# A nanobody against an AgmX/PglI C-terminal domain-containing protein

The surface this nanobody covers combines an exposed strand, the loop leading into it and neighbouring helices, with charged side chains scattered among nonpolar ones. It belongs to an AgmX/PglI C-terminal domain-containing protein from Sandaracinus amylolyticus, and the sequence shown may be just one domain. Nothing here has been measured: the structures and all effects on binding are a model's predictions.

Target: MLALALALVSLARADVPPPRPWYALVVREVRVVEAHAPTEDRDRAVLDVHRAMAGFVERVERCARDHGAGAEQGIVRARVRFDRSELPTRTSVVESTLGSAHRACVAEVLPSLAMRPAPRGDVTLDVVIASERRFAW

Starting nanobody: QVQLVESGGGLVQPGGSLRLSCAASGSIGRIVQMGWYRQAPGEQRESVASMSISGYTYYADSVKGRFTISRDNAKNTVALQMNSLKPEDTAVYYCHAYDLPDDEADIYWGQGTQVTVSS

This is the structural model for those sequences.
């Protein structure tokens, strides 16, 4: 009886699976790569883009799921140019190790990034977004 | 290579309504975002509202509850329903759109339409 009870407890503990991983998008980096604008406009561009980021990554994740993207790890590097404008005058995906759904969804959402007020010149940013492995709960 | 054609501006009394429309034409890839900016004399340009192709909306705090943006993705049109208009809404309203044929998006602007709310 005692040996059987210990075996049952041991089997129950041994059968607990590890937590399942999931992936979360995070903004890894926002960096000025070129600017012809006052320093305060350059610094503000980085802050404005970071402030927008929680809504940005959530929209990308939803878009990617709607286009059938599975769980995957990797990055997207994007480029955003503001030329005397609150809105980007150009956006691009420069590099991606993520699949086409994540890449396309980043490209779709990039134009929603804004500087307020507009810079007094041009500012170009690189934005690196990573899909990073996490465990559930 | 994308042209934006605006319509619907005009003169209204306070409390009145107007509906602005904007249609994209030309060599269109995929218009991922459309929206409206405005500029009053002596003021900075202000974002009013925008909508993504996925249906996400933005509204400036000054227009929330009074203005409604809508899109017809198939026709590449955006509309702004402006209710409960105030003299402070007087401005030139500009349509904008981002066209995304590939991994690059360029912004395009309309020429603007005047909205005047007279007291």
């Amino acid at each position: 009886m005692l040996a059987l009870a210990l075996a049952l407890v041991s089997l129950a503990r041994a059968d607990v699976p590890p937590p399942r991983p999931w992936y979360a998008l995070v903004v890894r980096e926002v960096r000025v790569v070129e600017a012809h604008a006052p320093t305060e406009d350059r610094d503000r561009a980085v802050l404005d883009v970071h402030r927008a980021m929680a809504g940005f990554v959530e929209r990308v994740e939803r878009c990617a799921r709607d286009h059938g993207a599975g769980a995957e790890q990797g990055i997207v590097r994007a480029r955003v140019r503001f030329d005397r404008s609150e809105l980007p005058t150009r956006t691009s995906v420069v590099e991606s190790t993520l699949g086409s759904a994540h890449r396309a969804c980043v490209a779709e959402v990039l134009p929603s990034l804004a500087m307020r007020p507009a810079p007094r010149g041009d500012v170009t940013l690189d934005v690196v977004i990573a899909s990073e492995r996490r465990f559930a709960w | 290579q994308v042209q934006l054609v605006e319509s619907g501006g005009g003169l209204v009394q306070p409390g009145g309504s107007l509906r602005l429309s904007c249609a994209a034409s030309g060599s269109i890839g995929r218009i991922v975002q459309m929206g409206w900016y405005r500029q009053a004399p002596g003021e900075q340009r202000e974002s009013v509202a925008s909508m993504s192709i996925s249906g996400y909306t933005y509204y400036a705090d000054s227009v929330k509850g009074r203005f409604t943006i809508s899109r017809d993705n198939a026709k590449n049109t955006v509309a702004l329903q402006m209710n409960s208009l105030k003299p402070e809404d007087t401005a030139v309203y500009y349509c904008h759109a981002y066209d995304l044929p590939d991994d690059e998006a360029d912004i395009y602007w309309g020429q603007g339409t005047q909205v005047t709310v007279s007291s």

Residues are numbered sequentially along each chain, not by an antibody scheme. Each trial makes one or more changes to the parent, meaning the best design up to that point, and is compared with it.

## CDR3 along the target's strand and loop

What does Asp106Val do to the nanobody's CDR3? It leaves predicted binding about level, and the parent stays. Asp106 forms a salt bridge with Arg90 on the target's strand, whereas valine only grazes Thr89 and Arg90. Meanwhile the binder's Glu104 comes to rest against Arg90. The salt bridge seems dispensable, perhaps because it competes with water or because the neighbouring glutamate compensates.

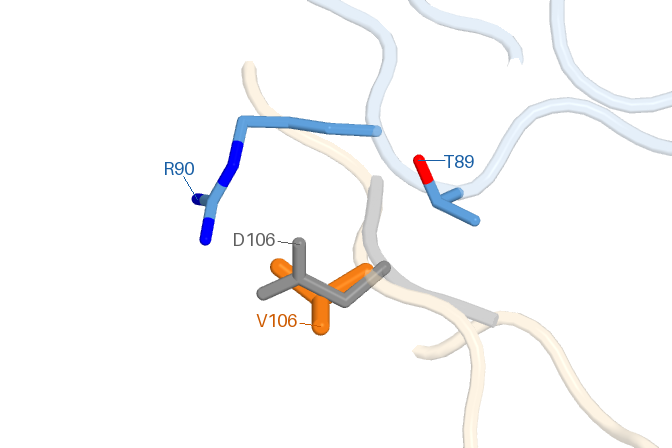
Asp106Val beside target Thr89 and Arg90, with the old side chain gray, the new one orange and target residues blue, as in all the close-ups. Throughout, dashed lines are the polar contacts of just the one model drawn; only those that persist from model to model count as bonds in the text.

How does His96Trp, at the base of CDR3, affect the design? The variant comes out far behind in the prediction. His96 lies against Leu87 in the target's loop, but with tryptophan there is no reliably placed complex. Although a larger ring could in principle cover more of a leucine, this spot may lack room for it.

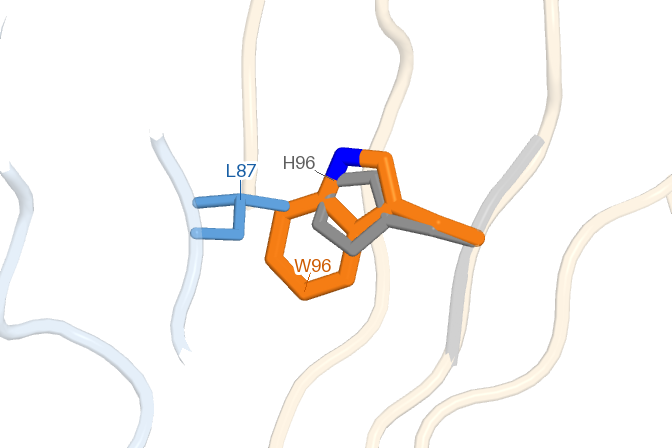
His96Trp, overlaid on the parent's pose, with target Leu87.

## CDR2 and the middle of CDR3

What follows from Ser54Pro+Asp103Thr? The pair is predicted to weaken binding sharply. In the parent, CDR2's Ser54 hydrogen-bonds to Glu108 on a target helix. The binder's Asp103 pairs its backbone with target Val93, packs against Val93 and Arg103, and forms a salt bridge with that arginine. Proline lacks the hydroxyl and threonine lacks the charge. The variant has no dependable pose, and either change could be responsible.

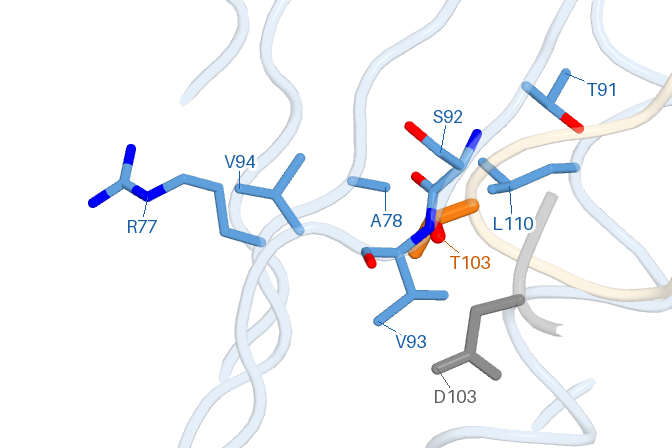
Asp103Thr, overlaid on the parent's pose, with target residues including Thr91, Ser92, Val93 and Val94.

And Ser54Gly on its own? It falls far behind in the prediction, with no trustworthy binding position. Glycine removes the hydroxyl that bonds to target Glu108 and also gives the backbone more freedom. The cost could come from the missing bond or from a less well-defined CDR2, and this trial cannot separate the two.

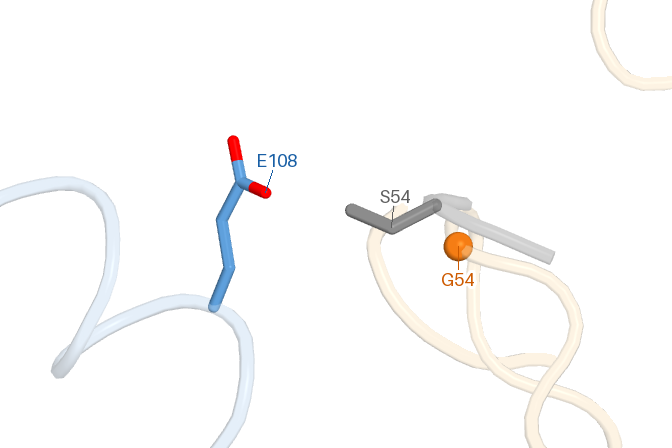
Ser54Gly beside target Glu108.

Where does Ser52Gly+Asp103Pro leave the design? Predicted binding is much weaker, and the placement becomes uncertain. The binder's Ser52 makes only glancing contact with target Arg59, so glycine gives up little directly, though it may loosen CDR2. Proline at 103 removes the charge facing target Arg103 and has no amide hydrogen for backbone pairing. That makes it a plausible culprit, but the two changes are not tested apart.

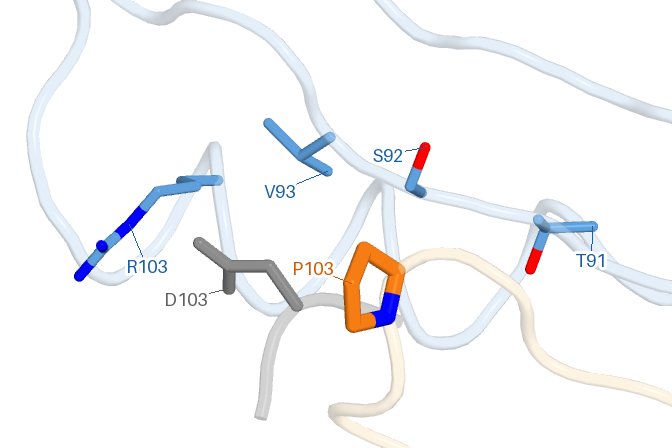
Asp103Pro, overlaid on the parent's pose, with target Thr91, Ser92, Val93 and Arg103.

What is the effect of Tyr56Glu in CDR2? It is predicted to weaken binding greatly. Tyr56 lies against target Arg59 and Arg62 and hydrogen-bonds to the latter, while the glutamate variant finds no convincing pose. An acid might seem a natural partner for two arginines, but arginine also stacks well on aromatic rings. That broad, flat surface may matter more here than an opposite charge.

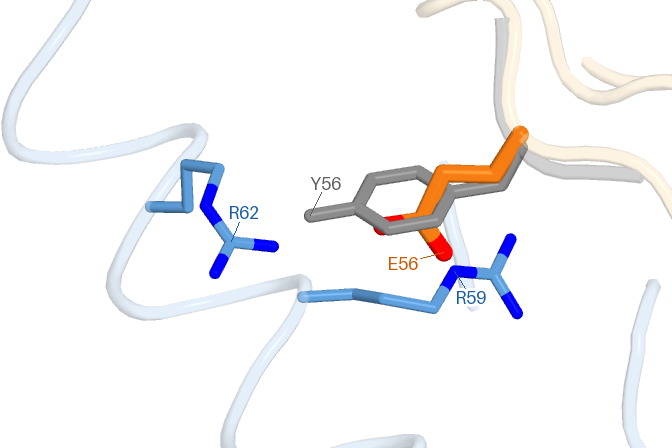
Tyr56Glu, overlaid on the parent's pose, with target Arg59 and Arg62.

## CDR3 between the strand and the helix

How does Ile107Ser fare? It trails far behind the parent in the prediction. The binder's Ile107 packs against target Leu87 and Thr89, whereas serine scarcely reaches Thr89 and the nanobody shifts. Binder Ser47 now meets Leu87, Tyr58 bonds to Glu86, and Tyr98 bonds to the Thr89 backbone. However, His96 leaves Leu87, and Asp103 loses both its backbone bond and its packing with Val93. Nonpolar bulk at 107 appears to help hold CDR3 in register along the strand.

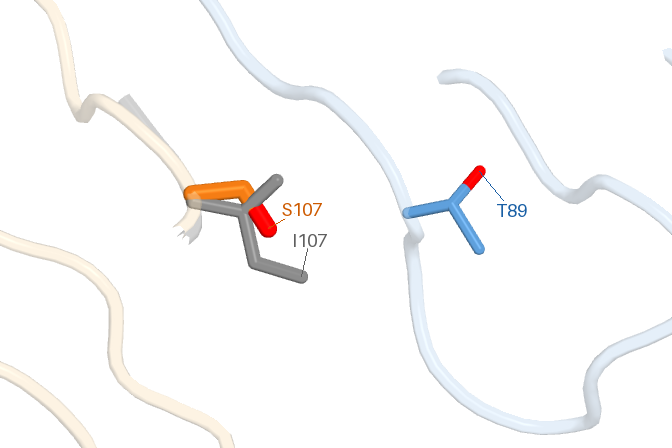
Ile107Ser beside target Thr89, with the old binder overlaid on the new pose.

What happens with Asp103Phe? The variant comes out behind in the prediction. Phenylalanine keeps the backbone bond to target Val93 and lies against Arg103 and Ala104, but gives up the salt bridge and the packing on Val93. Elsewhere, binder Ser47, Tyr58 and Leu100 gain contacts with Leu87, Glu86 and Glu108 respectively, while Ile53 and Ser54 lose Glu108 and His96 loses Leu87. Backbone pairing plus a ring apparently does not make up for an acid facing the arginine.

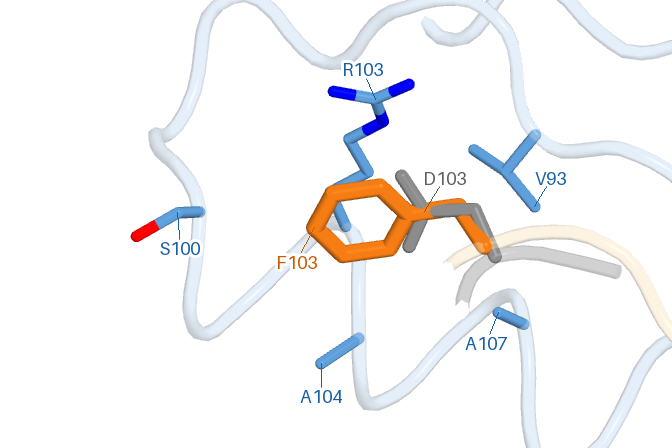
Asp103Phe with target Val93, Ser100, Arg103, Ala104 and Ala107.

How does the interface respond to Tyr98Arg? Modelled binding weakens markedly, and the nanobody adopts a different pose. Tyr98 spans two parts of the target, packing on Pro88 in the loop and Pro111 in the helix while hydrogen-bonding to the Pro88 backbone. Arginine retains only the Pro111 contact. Aromatic rings sit well against prolines, and a flexible, charged chain is probably a poor substitute as a bridge.

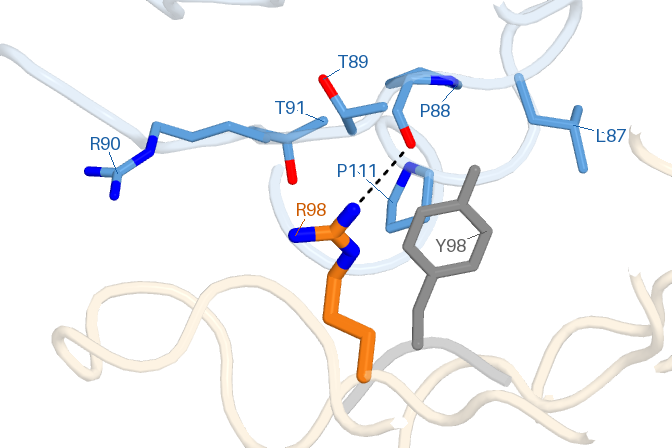
Tyr98Arg with target Pro88, Pro111 and neighbouring residues.

## The CDR2 face and the CDR3 edge

What comes of Tyr56Phe+Glu104Val? The pair comes out ahead in the prediction and becomes the parent. Phe56 loses the hydrogen bond to target Arg62 but still packs on Arg59 and Arg62, which fits the idea that the ring is what counts. Glu104 rested on target Ser92, and Val104 covers both Ser92 and Arg90. Valine's branched side chain also suits an extended backbone. In addition, binder Ser54 gains a backbone hydrogen bond to Glu108. Neither change is tried alone, so the credit belongs to the pair.

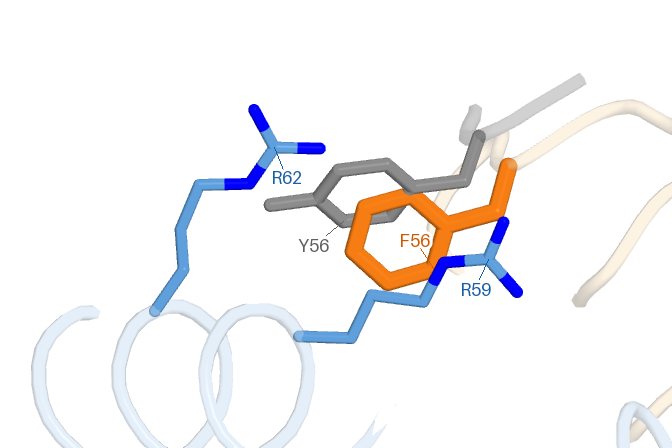
Tyr56Phe beside target Arg59 and Arg62.

What does Ile107Arg do to this parent? It is predicted to weaken binding severely, leaving no reliable pose. Here Ile107 packs on target Leu87 and Thr89 and also pairs its backbone with Thr89. Arginine has ample length, but its charged tip is probably ill suited to a site built around a leucine.

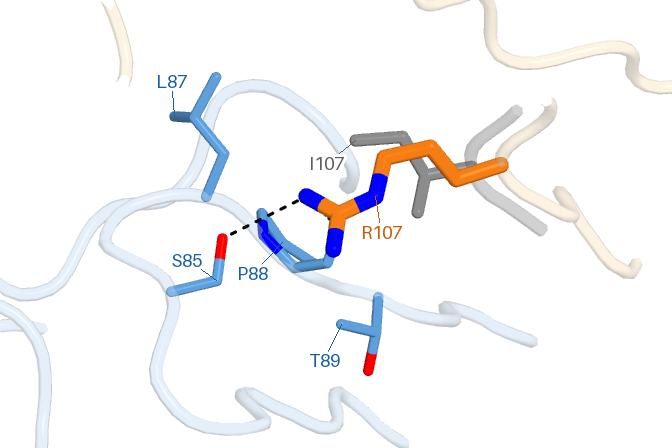
Ile107Arg with target Ser85, Leu87, Pro88 and Thr89.

How does Tyr98Gly+Asp106Thr compare? It lands far behind in the prediction, without a settled binding position. Glycine removes the ring that joins target Pro88 and Pro111, and threonine removes the salt bridge to Arg90. Since valine was tolerated at 106 and arginine was costly at 98, the missing tyrosine is the likelier cause, though this trial does not isolate it.

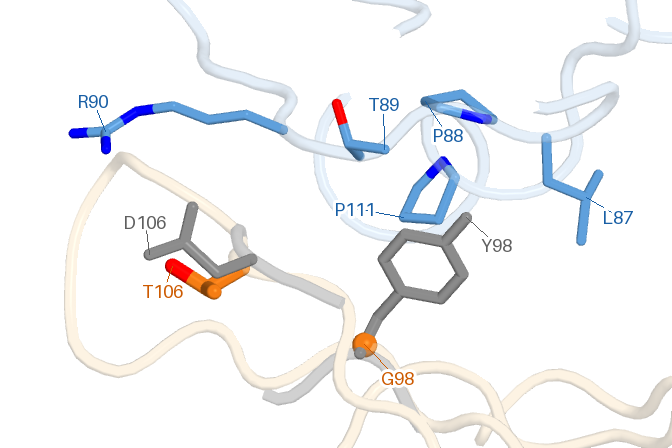
Tyr98Gly+Asp106Thr with target Leu87, Pro88, Thr89, Arg90 and Pro111.

What about Tyr58Arg in CDR2? This change is predicted to strengthen binding and is carried forward. Tyr58 packs against and hydrogen-bonds to target Arg116, whereas Arg58 merely brushes Ser112. The binder's Gln33 gains a hydrogen bond to the Pro111 backbone, and Ser54 loses its bonds to Glu108. These contacts do not readily explain the gain. They do suggest that the earlier cost of Ser54Gly involved more than a lost hydrogen bond.

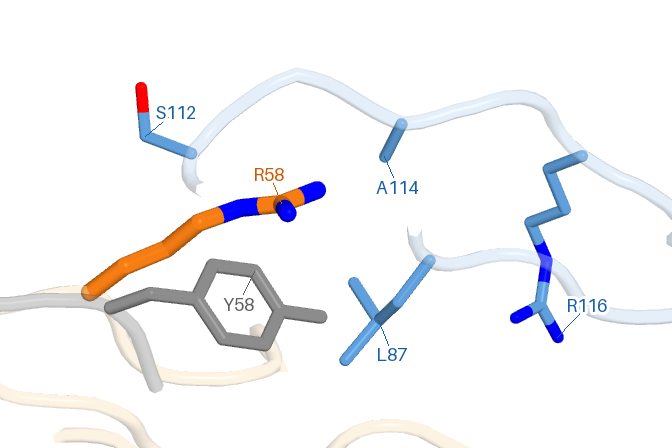
Tyr58Arg with target Leu87, Ser112, Ala114 and Arg116.

## Around the target's Leu87 and Ser112

What is the result of Ile107Met? The variant moves ahead in the prediction and takes over as parent. Methionine preserves isoleucine's packing on target Leu87 and Thr89, along with the backbone bond to Thr89. The new contacts lie elsewhere: binder Gln33 bonds to the Ser112 backbone, Phe56 packs on Ser112, and framework Ser47 meets Glu86. An unbranched, flexible, nonpolar chain may fill the same site while letting the rest of the nanobody settle more closely.

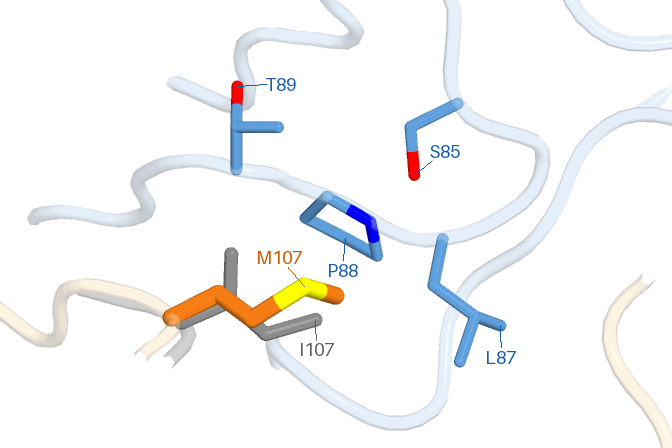
Ile107Met with target Ser85, Leu87, Pro88 and Thr89.

How does Ser54Asn+Asp106Gln turn out? Predicted binding drops steeply, and no pose is well supported. In this parent Ser54 is only in faint contact with target Glu108, while Asp106 still forms its salt bridge with Arg90. Asparagine adds bulk in CDR2, and glutamine replaces the acid with a longer neutral group. A disturbed CDR2 shape would fit the other results at 54, but the glutamine may also contribute.

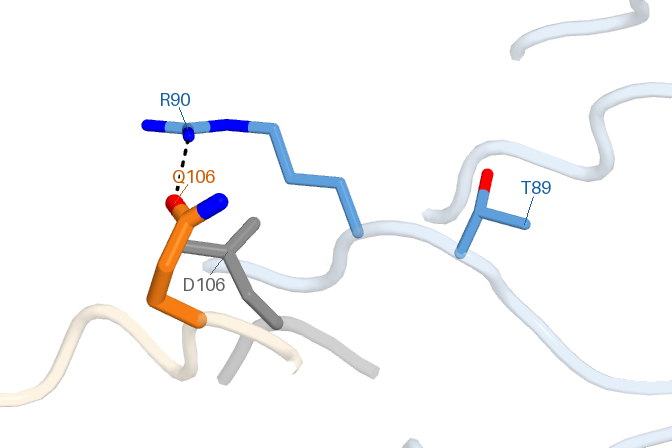
Asp106Gln beside target Thr89 and Arg90.

Where does Met107Phe place the design? It comes out far behind in the prediction. Methionine's packing on target Leu87 and Thr89 and its backbone pairing give way to a complex that cannot be placed with confidence. Phenylalanine is nonpolar too, so shape is the likely problem: a wide, rigid ring may not fit where an aliphatic chain does.

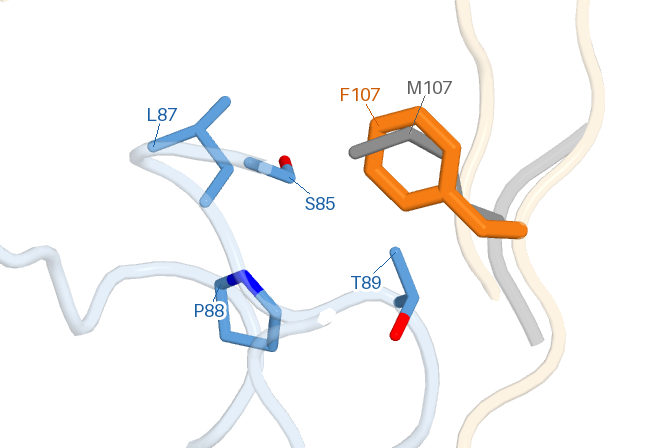
Met107Phe, overlaid on the parent's pose, with target Ser85, Leu87, Pro88 and Thr89.

What does Gln33Met+Arg58Tyr bring? The combination is predicted to weaken binding a great deal. Gln33, in CDR1, hydrogen-bonds to the backbone of target Pro111 and Ser112, while methionine can only pack against them. Arg58, which in this parent also bonds to the Ser112 backbone, gives way to a tyrosine that bonds to Glu86 and rests on Arg116. Binder Ser47 loses its backbone bond to Glu86 and its packing on Leu87. Both changes remove hydrogen bonds to the same stretch of target backbone, which may account for the loss.

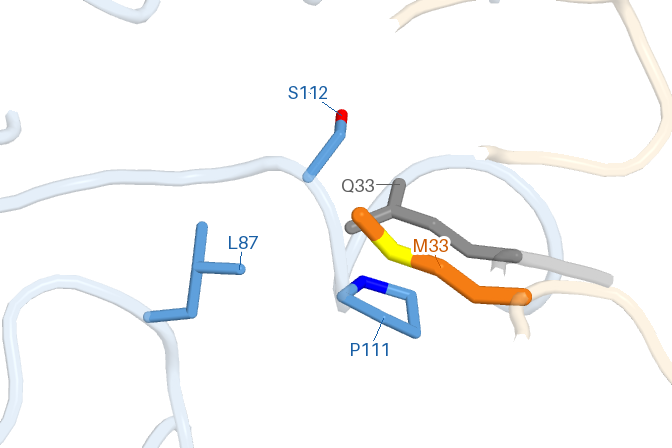
Gln33Met with target Leu87, Pro111 and Ser112.

And Arg58Tyr by itself? It too falls far behind in the prediction. The bond to the target's Ser112 backbone is exchanged for packing and a hydrogen bond with Arg116. Binder Ser54 regains its bond to Glu108, while Leu100 loses contact with that residue. Reaching Ser112 thus appears more useful than engaging Arg116. Because this reversal is so costly alone, the previous trial says little about Met33.

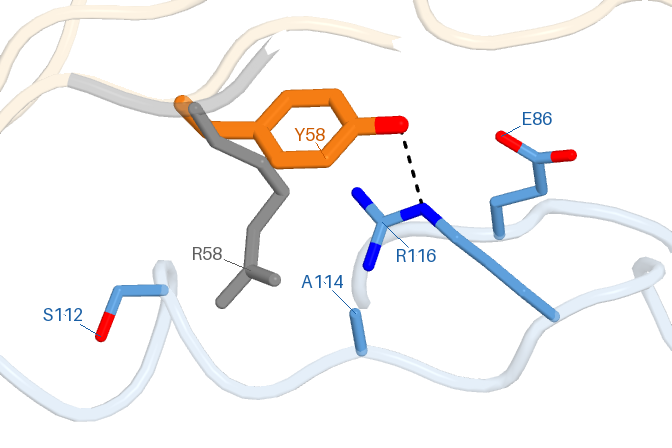
Arg58Tyr with target Glu86, Ser112, Ala114 and Arg116.

## What the target wants from a binder

The best design carries Tyr56Phe+Tyr58Arg+Glu104Val+Ile107Met. It comes out far ahead of the starting nanobody in the prediction, and its interface is modelled with confidence.

Final nanobody: QVQLVESGGGLVQPGGSLRLSCAASGSIGRIVQMGWYRQAPGEQRESVASMSISGFTRYADSVKGRFTISRDNAKNTVALQMNSLKPEDTAVYYCHAYDLPDDVADMYWGQGTQVTVSS

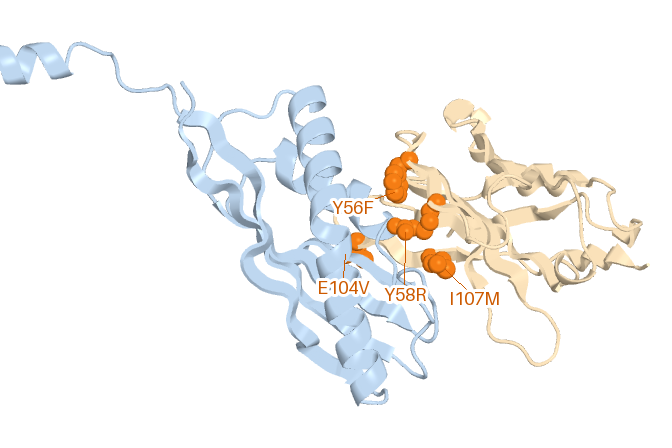
The whole final complex, with the target pale blue, the binder pale orange and the side chains that differ from the start shown as orange spheres.

The predictions favor a CDR3 that runs along the target's strand, with the backbone of binder residues 103, 105 and 107 paired to Val93, Thr91 and Thr89. Position 103 does best with aspartate facing target Arg103. Position 107 needs a nonpolar aliphatic chain against Leu87, preferably methionine, and Tyr98 bridges the target's Pro88 and Pro111. Valine suits 104, at least alongside Phe56, while the salt bridge at 106 appears optional.

On the helical side, the predictions favor an aromatic ring at 56 against target Arg59, and arginine at 58, which joins Gln33 in bonding to the backbone around Ser112. Serine is the safest choice at 54. Binder Arg30, Val32, Ile53 and Leu100 surround target Glu108, and framework Tyr37 and Ser47 hold the loop from Ser85 to Leu87, although none of these six was varied.

The changes to avoid, according to the predictions, are serine, arginine or phenylalanine at 107, tryptophan at 96, arginine at 98, phenylalanine at 103, glycine at 54, glutamate at 56 and a return to tyrosine at 58.